Designing an antibody Fv against a VapC family toxin

The target was a bacterial type II toxin-antitoxin system VapC family toxin: MKPVVVVDASVAIKWFVSESPDDGDTEEALDLLRAYRDDRLEFYQPPIWRAEVLAVLSRIVPDKVEQHTWKLLAFDYNEASGSALYLRAVQLSIQLGHHLFDTIYHASALSHPSATLITADEKFRIKAESLGRVLSLKRWREIYS

The starting Fv, numbered sequentially along each chain, was: VH: QVQLQESGAELVRPGASVKLSCKASGYTFTLFWMNWVKQRPGQGLEWIGNIDPLGGDTNYNQKFKDKATLTVDKSSNTAYIQLSSPTSEDSAVYYCTRDNGYLDYWGQGTTLTVSA VL: DIQLTQSPALMSASPGEKVTMTCSASSSVVAVYWYQQKPRSSPKPWIYLTKDLASGVPARFSGSGSGTSYSLTISSMEAEDAATYYCQQQFSLPFTFGGGTKLELK

Structure prediction before any mutation:
């Protein structure tokens, strides 16, 4: 059985800037990437995921972003899509008082019958906790062992 | 306050199609998948299937694929299960239950009796 | 389909006894969920994500396990704990329940 996860930019950027010792949860993020590469889980992502990750990397590591772009383009994953995705993302944005570019990841998980959002954004996780299908990057290895 | 109110007990003859309802209140109906679960007297729980109320997507347990049809009415916050061609094996309690990553709220159950 | 096998199907415990019941999966799952059901009542969420207690569940309950082997433990049996407990998974379609463990007060 292969579980399905949604990862947001807060998790994915840790795959590319692991040289920074300041980044919390880097080992957890790298283990998640290994699990994907070992075919132990699948990614399910909203359409904007690559663009958001690359926007962040362009600002923080502009000298490396081209090579990171090729690595990110090599990811094979199923894409969340359709009007239901956006309508749910809007409902979450209004209900949680949080911007759509983050709630679309949670909406991707909620639009899937069994997916869970893995996030390093603790402020968003706390807001979204009662709606379920969201898990802290800190806890993912404990749960997905 | 989350509440799932199911329709009342049903007594039907074999072959007479029946539709059970589950009215949701106290939360945003379209945010969560709705699941249906069967329990025969003195027996365990069986998952029938689920439905995403926002888009109407469904997943069925293969055992119930030709027996059960799940629908929703978004305007009334109501989920339905229709059972085709009932037999005595369909006599059971039918639960609706909300999915927030686990089955967190359950209806009170609807008892269906299929008479001979 | 992932089959969940609960053991034992029926057990008894006196007040104060430690109770342990198991849930075995036919293939690896991420986590299991536990539901308590009393006669003529709907199931209630009891433990989610293997070990997190649902709201209102007494601290004497705990859950553990990983992969294919999971358990629910009551550190000290109380009369109100007599019920049937079901494990469940919802990481792979179809979602599946175990057959239940009926816990009786001795």
């Amino acid at each position: 059985m292969k579980p399905v996860v949604v990862v947001d930019a807060s998790v994915a950027i840790k795959w590319f800037v692991s040289e920074s010792p300041d980044d919390g949860d880097t080992e957890e993020a790298l283990d998640l990437l290994r699990a994907y590469r070992d075919d132990r889980l699948e990614f399910y992502q909203p359409p904007i995921w690559r663009a958001e990750v690359l926007a962040v990397l362009s600002r923080i590591v502009p000298d490396k972003v081209e090579q990171h772009t090729w690595k990110l383009l090599a990811f094979d994953y199923n894409e969340a899509s359709g009007s239901a995705l956006y309508l749910r993302a809007v409902q979450l944005s209004i209900q949680l008082g949080h911007h759509l570019f983050d709630t679309i990841y949670h909406a991707s998980a909620l639009s899937h019958p069994s997916a869970t959002l893995i996030t390093a954004d603790e402020k968003f996780r706390i807001k979204a906790e009662s709606l379920g299908r969201v898990l802290s990057l800190k806890r993912w290895r404990e749960i997905y062992s | 306050q989350v509440q799932l109110q199911e329709s009342g007990a049903e007594l039907v003859r074999p072959g007479a199609s029946v539709k059970l309802s589950c009215k949701a209140s106290g939360y945003t109906f379209t945010l969560f998948w709705m699941n249906w679960v069967k329990q025969r007297p003195g027996q365990g729980l069986e998952w029938i299937g689920n439905i995403d109320p926002l888009g109407g997507d469904t997943n069925y347990n293969q055992k119930f694929k030709d027996k059960a049809t799940l629908t929703v009415d978004k305007s009334s916050n109501t989920a339905y299960i229709q059972l085709s061609s009932p037999t005595s094996e369909d006599s059971a309690v039918y639960y609706c239950t909300r999915d927030n990553g686990y089955l967190d709220y359950w209806g009170q159950g609807t008892t269906l009796t299929v008479s001979a | 389909d992932i089959q969940l096998t609960q053991s034992p199907a029926l057990m008894s415990a006196s007040p104060g006894e430690k109770v342990t019941m198991t849930c075995s999966a036919s293939s690896s799952v991420v986590a299991v969920y536990w539901y308590q059901q009393k006669p003529r009542s709907s199931p209630k969420p009891w433990i989610y994500l293997t070990k997190d207690l649902a709201s209102g569940v007494p601290a004497r309950f705990s859950g553990s396990g990983s992969g294919t082997s999971y358990s629910l433990t009551i550190s000290s049996m109380e009369a109100e704990d007599a019920a049937t407990y079901y494990c469940q998974q919802q990481f792979s379609l179809p979602f599946t329940f175990g057959g239940g463990t009926k816990l009786e007060l001795k």

All structures and binding effects described here are computed predictions, not experimental findings.

Engineered into the starting design, heavy D99N and light F91Y were predicted to loosen binding greatly. Heavy D99 had formed a salt bridge with target R133, while light F91 only grazed target S114 and Y144. The mutant could not be placed reliably on the target. Losing the charge pair was a plausible cause, but the added tyrosine hydroxyl could not be excluded.

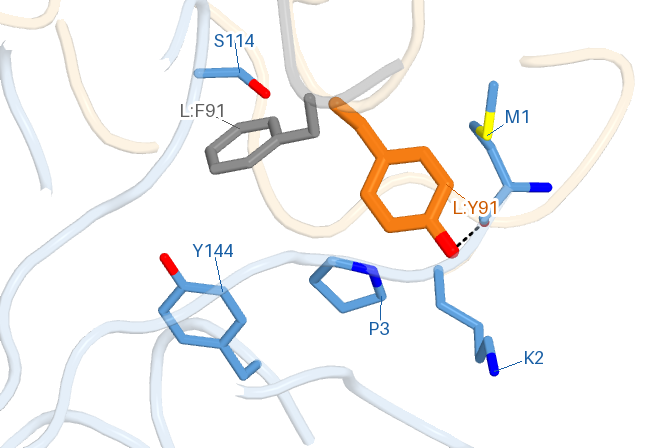
Light F91Y near target M1, K2, P3, S114 and Y144, with the old side chain gray, the new one orange and target residues blue. Here and below, any dashes link polar atoms that lie close in one sampled model; a bond that most other predictions lack is treated as absent in the text.

Once heavy T30S and heavy L31D were introduced into the starting design, the Fv became a far weaker binder in the model. Heavy T30 had hydrogen-bonded to target Q91 and, through its backbone, to R88, while heavy L31 lay against target R88 and L92. This mutant also lacked a dependable binding geometry. Aspartate may have suited the partly nonpolar site poorly, although the edits were not tested separately.

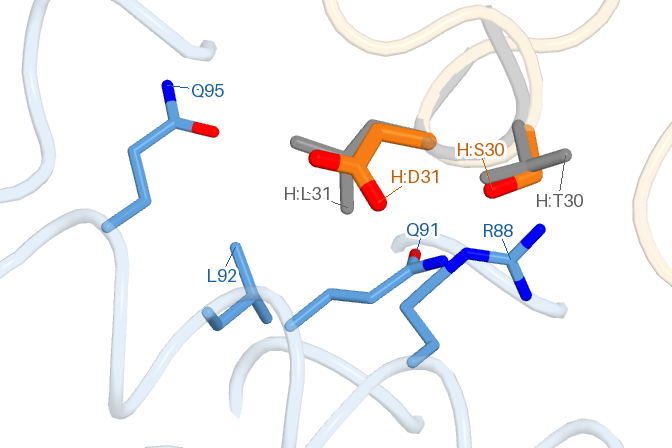
Heavy L31D and T30S, laid onto the earlier design's pose, with target R88, Q91, L92 and Q95.

For the heavy N100G mutant, predicted affinity rose relative to the starting design. The asparagine, in CDR-H3, had touched target L131 and hydrogen-bonded to the backbone of S130. Glycine instead made a backbone-to-backbone hydrogen bond with target G132, and heavy L31 gained contact with target Q95 and L131. Removing the side chain probably let the loop settle closer. This mutant became the best design so far.

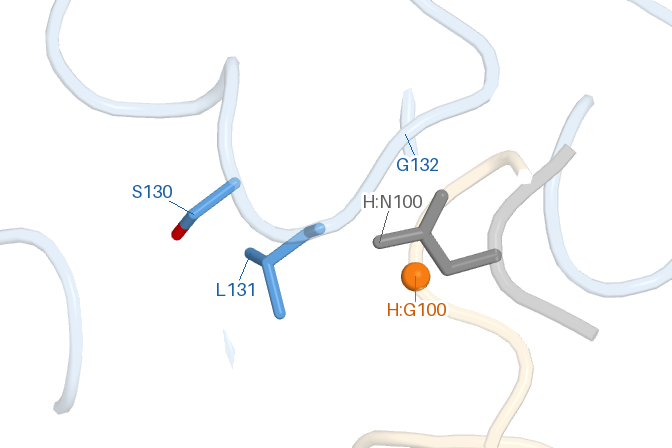
Heavy N100G with target S130, L131 and G132.

Applied to the best design so far, heavy G101D and light S92Y disfavored binding in the prediction and were dropped. The aspartate pressed against target G132, which glycine had only brushed. The tyrosine extended the contact of light position 92 from target M1 to K2 and P3. Both edits added contact, so a cost such as burying the new charge may have outweighed the gain.

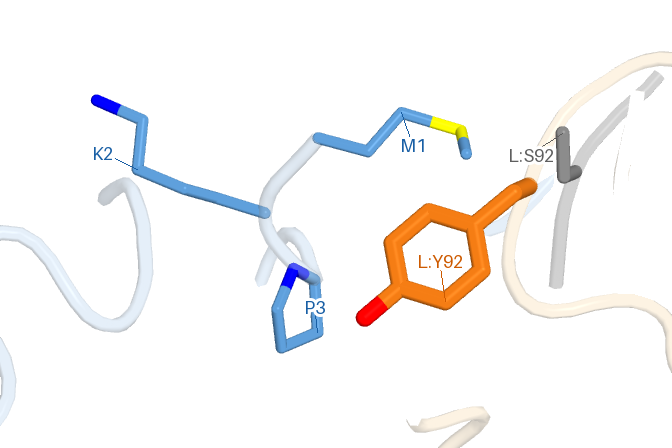
Light S92Y with target M1, K2 and P3.

With heavy L31F and heavy D52E, binding was expected to be poorer, and neither was kept. Phenylalanine added contact with target L92 but lost the backbone hydrogen bond from heavy position 31 to target R88. Glutamate retained the salt bridge to R88. A backbone hydrogen bond from light F91 to target S114 also disappeared, suggesting that one or both larger side chains had shifted the Fv.

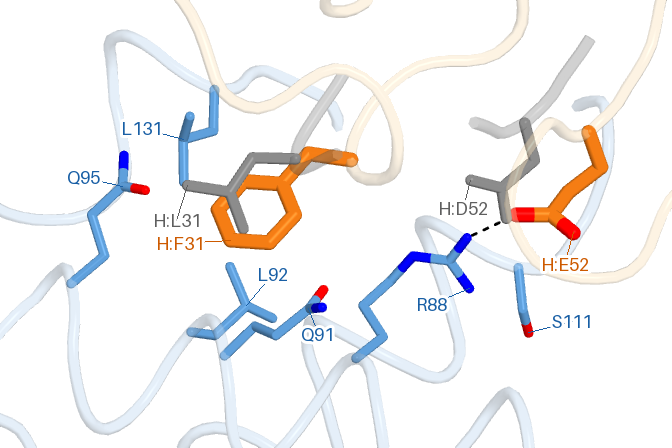
Heavy L31F and D52E with target R88, Q91, L92, Q95, S111 and L131.

Engineered into the best design so far, heavy L54R sharply loosened predicted binding and was discarded. The leucine, in CDR-H2, had rested against L87 and R88 on a target helix. Arginine touched target A84 and hydrogen-bonded to Q91 instead, while heavy L31 lost contact with target Q95 and L131. The new bond apparently could not repay the lost nonpolar packing and a positive charge placed near R88.

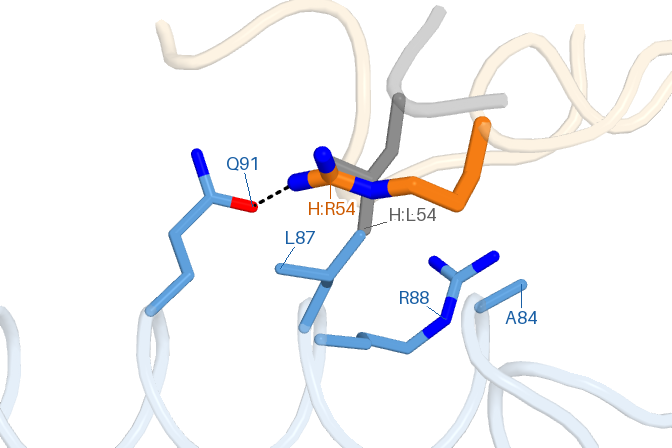
Heavy L54R with target A84, L87, R88 and Q91.

Once light D52E was introduced, the Fv became a weaker predicted binder, so aspartate stayed. Both acids formed a salt bridge with target R139, but in the mutant light K51 lay close to that arginine. The longer side chain may have preserved one attraction at the price of repulsion between like charges.

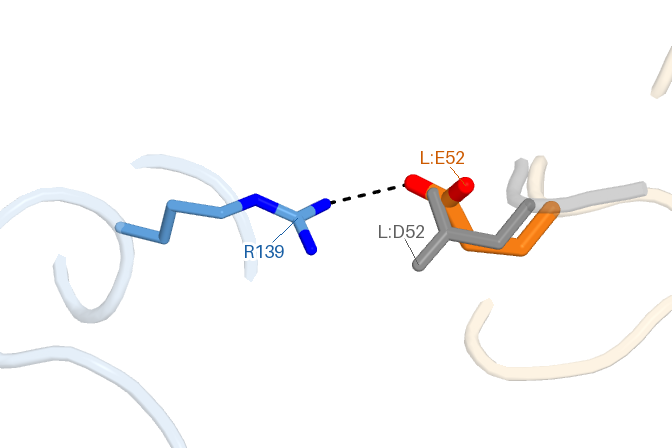
Light D52E with target R139.

For the light L93F mutant, computed affinity stayed about level, and the edit was not adopted. Leucine and phenylalanine both lay against target P113. The proline seemed to accept either hydrophobic partner, with no benefit from the larger ring.

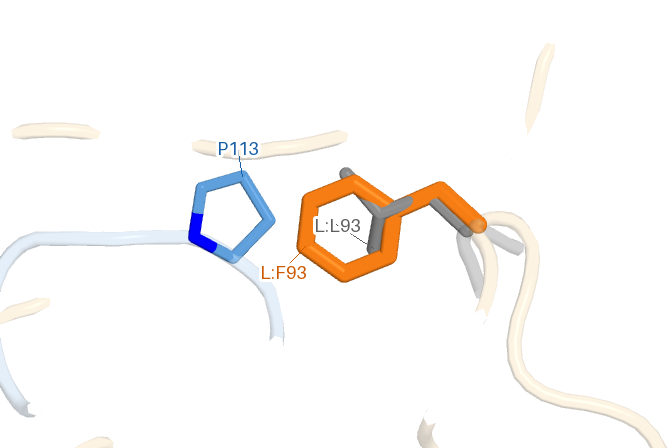
Light L93F with target P113.

Applied together, heavy G100N and light L93F strongly disfavored modelled binding and were rejected. Phenylalanine again met target P113, and the restored asparagine hydrogen-bonded to the backbone of target S130 and G132. However, heavy L31 lost contact with target Q95 and L131, and light F91 lost its bond to target S114. Because light L93F alone had been neutral, the asparagine was the likely cause.

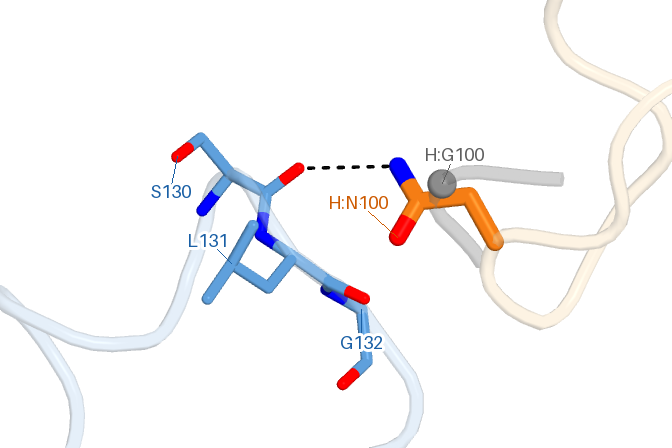
Heavy G100N with target S130, L131 and G132.

With heavy T30Q, binding was expected to be much poorer, and threonine was retained. Glutamine made a backbone hydrogen bond to target R88 but gave up the threonine's bond to Q91, and neighboring heavy L31 again lost target Q95 and L131. The longer polar side chain probably fitted badly where CDR-H1 ran close to the helix.

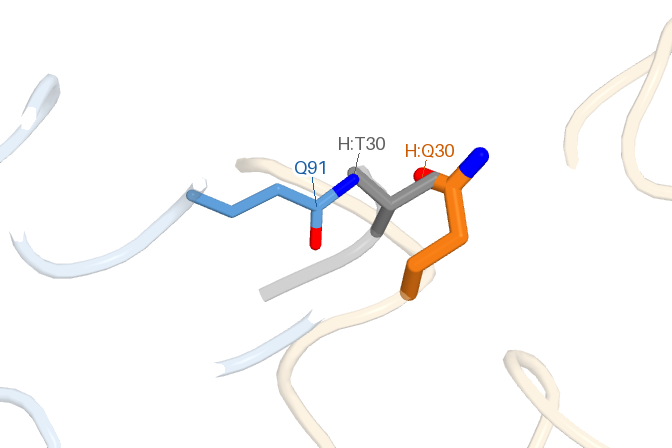
Heavy T30Q with target Q91.

Engineered into the best design so far, heavy L31I and light K51S roughly preserved predicted binding and were not carried forward. Isoleucine kept the backbone bond to target R88 and touched L92 in place of Q91, Q95 and L131. Serine lost the lysine's salt bridge to target E142 and scarcely reached the surface. Either that bridge was worth little, or other changes offset its loss.

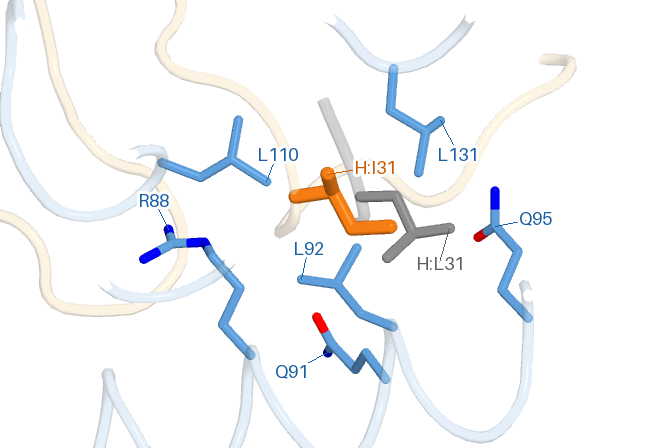
Heavy L31I with target R88, Q91, L92, Q95, L110 and L131.

Once heavy G55S and light S92F were introduced, the Fv became a tighter binder in the model. The new heavy serine only grazed target A84, whereas the phenylalanine in CDR-L3 spread across target M1, K2 and P3. That broader cover was a plausible benefit, but neither edit was isolated, and tyrosine had made similar contacts in a mutant that fared worse. The pair entered the best design so far.

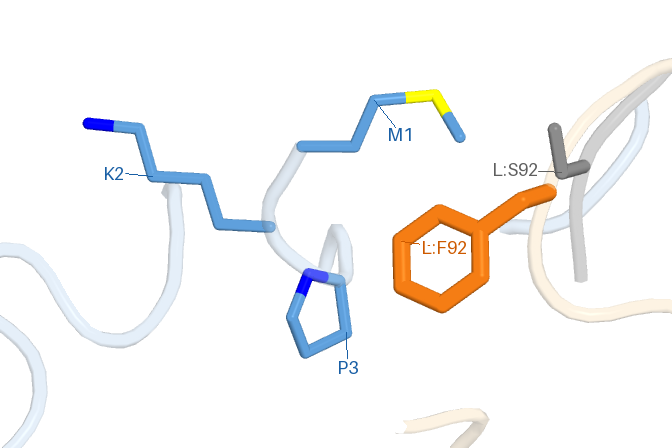
Light S92F with target M1, K2 and P3.

For the mutant with heavy F32L and light K51M, predicted affinity rose again, and both edits were kept. Leucine touched target L110 as well as L131, and heavy L31 regained a backbone bond to target R88 that the previous mutant had lost. Methionine remained against target E142 without a salt bridge. A better fit between the target leucines, removal of a positive charge near R139, or both could have explained the gain.

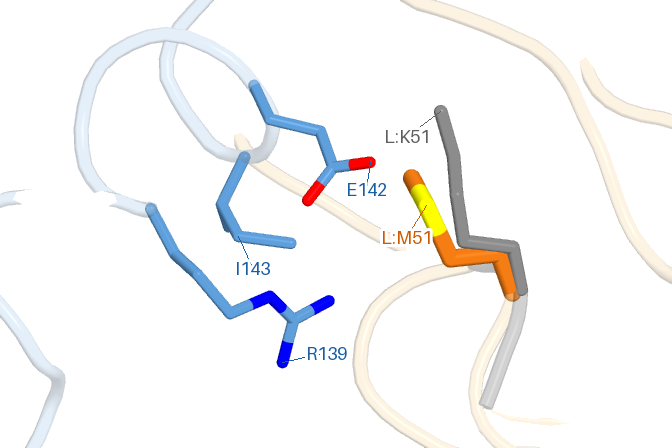
Light K51M with target R139, E142 and I143.

Applied to the best design so far, the reversions heavy L32F and light F92S disfavored computed binding and were set aside. Phenylalanine lost contact with target L110, and serine made only faint contact with target M1. Although heavy G100 recovered its bond to target G132, which had lapsed, the result suggested that at least one of the replaced residues mattered.

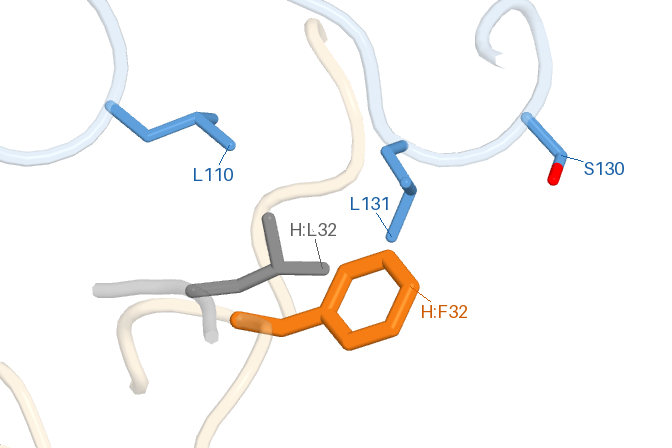
Heavy L32F with target L110, S130 and L131.

With heavy D52F, binding was expected to be far poorer, and the edit was not kept. The ring lay against target R88, L110 and S111, but the salt bridge to R88 was gone, and heavy L54 lost contact with target L87. Added nonpolar surface was apparently a poor substitute for a compact charge partner.

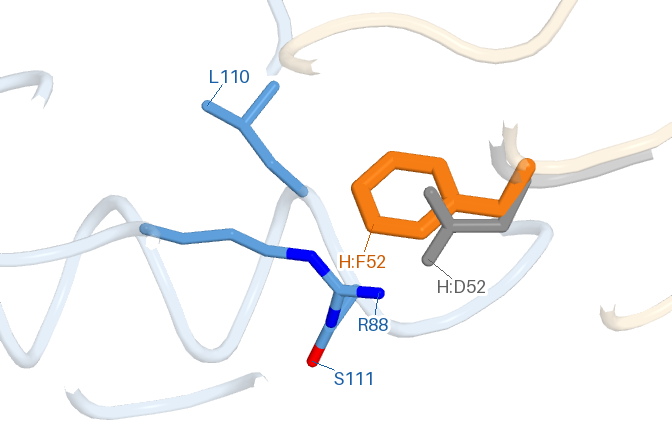
Heavy D52F with target R88, L110 and S111.

The best design overall carried heavy F32L, G55S and N100G with light K51M and S92F. Its interface was modelled with confidence, and its predicted binding was far better than at the start.

Its sequence was: VH: QVQLQESGAELVRPGASVKLSCKASGYTFTLLWMNWVKQRPGQGLEWIGNIDPLSGDTNYNQKFKDKATLTVDKSSNTAYIQLSSPTSEDSAVYYCTRDGGYLDYWGQGTTLTVSA VL: DIQLTQSPALMSASPGEKVTMTCSASSSVVAVYWYQQKPRSSPKPWIYLTMDLASGVPARFSGSGSGTSYSLTISSMEAEDAATYYCQQQFFLPFTFGGGTKLELK

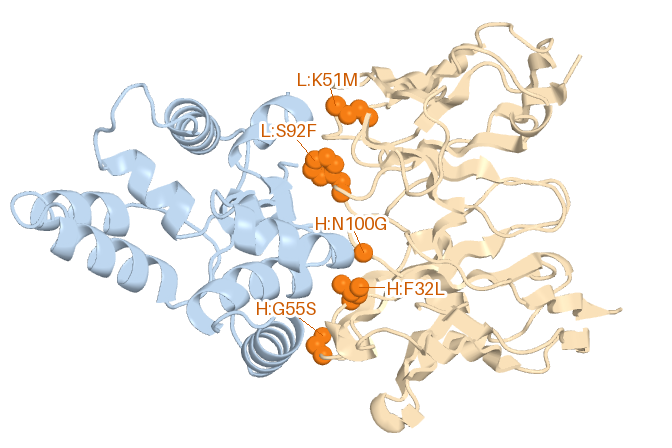
The final complex, with the target pale blue, the binder pale orange and side chains that differ from the start shown as orange spheres.

The predictions favored aspartates facing the target's arginines: heavy 52 for R88, light 52 for R139 and, less certainly, heavy 99 for R133. Along the helix from target A84 to Q95, they favored threonine at heavy 30 and aliphatic residues at heavy 31 and 54. Glycine suited heavy 100, beside target L131 and G132. Leucine at heavy 32, against target L110 and L131, and phenylalanine at light 92, over the target's N-terminus, were supported only by paired edits, as were heavy S55 and light M51. Target P113 accepted leucine or phenylalanine at light 93. Heavy T28 and W33 and light V30 and L49 also carried the interface but were never varied.

The predictions argued against lengthening the acid at light 52, replacing the one at heavy 52 with an aromatic ring, putting arginine at heavy 54, and placing glutamine at heavy 30 or asparagine at heavy 100. Extra contacts alone did not ensure better predicted binding, particularly when neighboring residues lost theirs.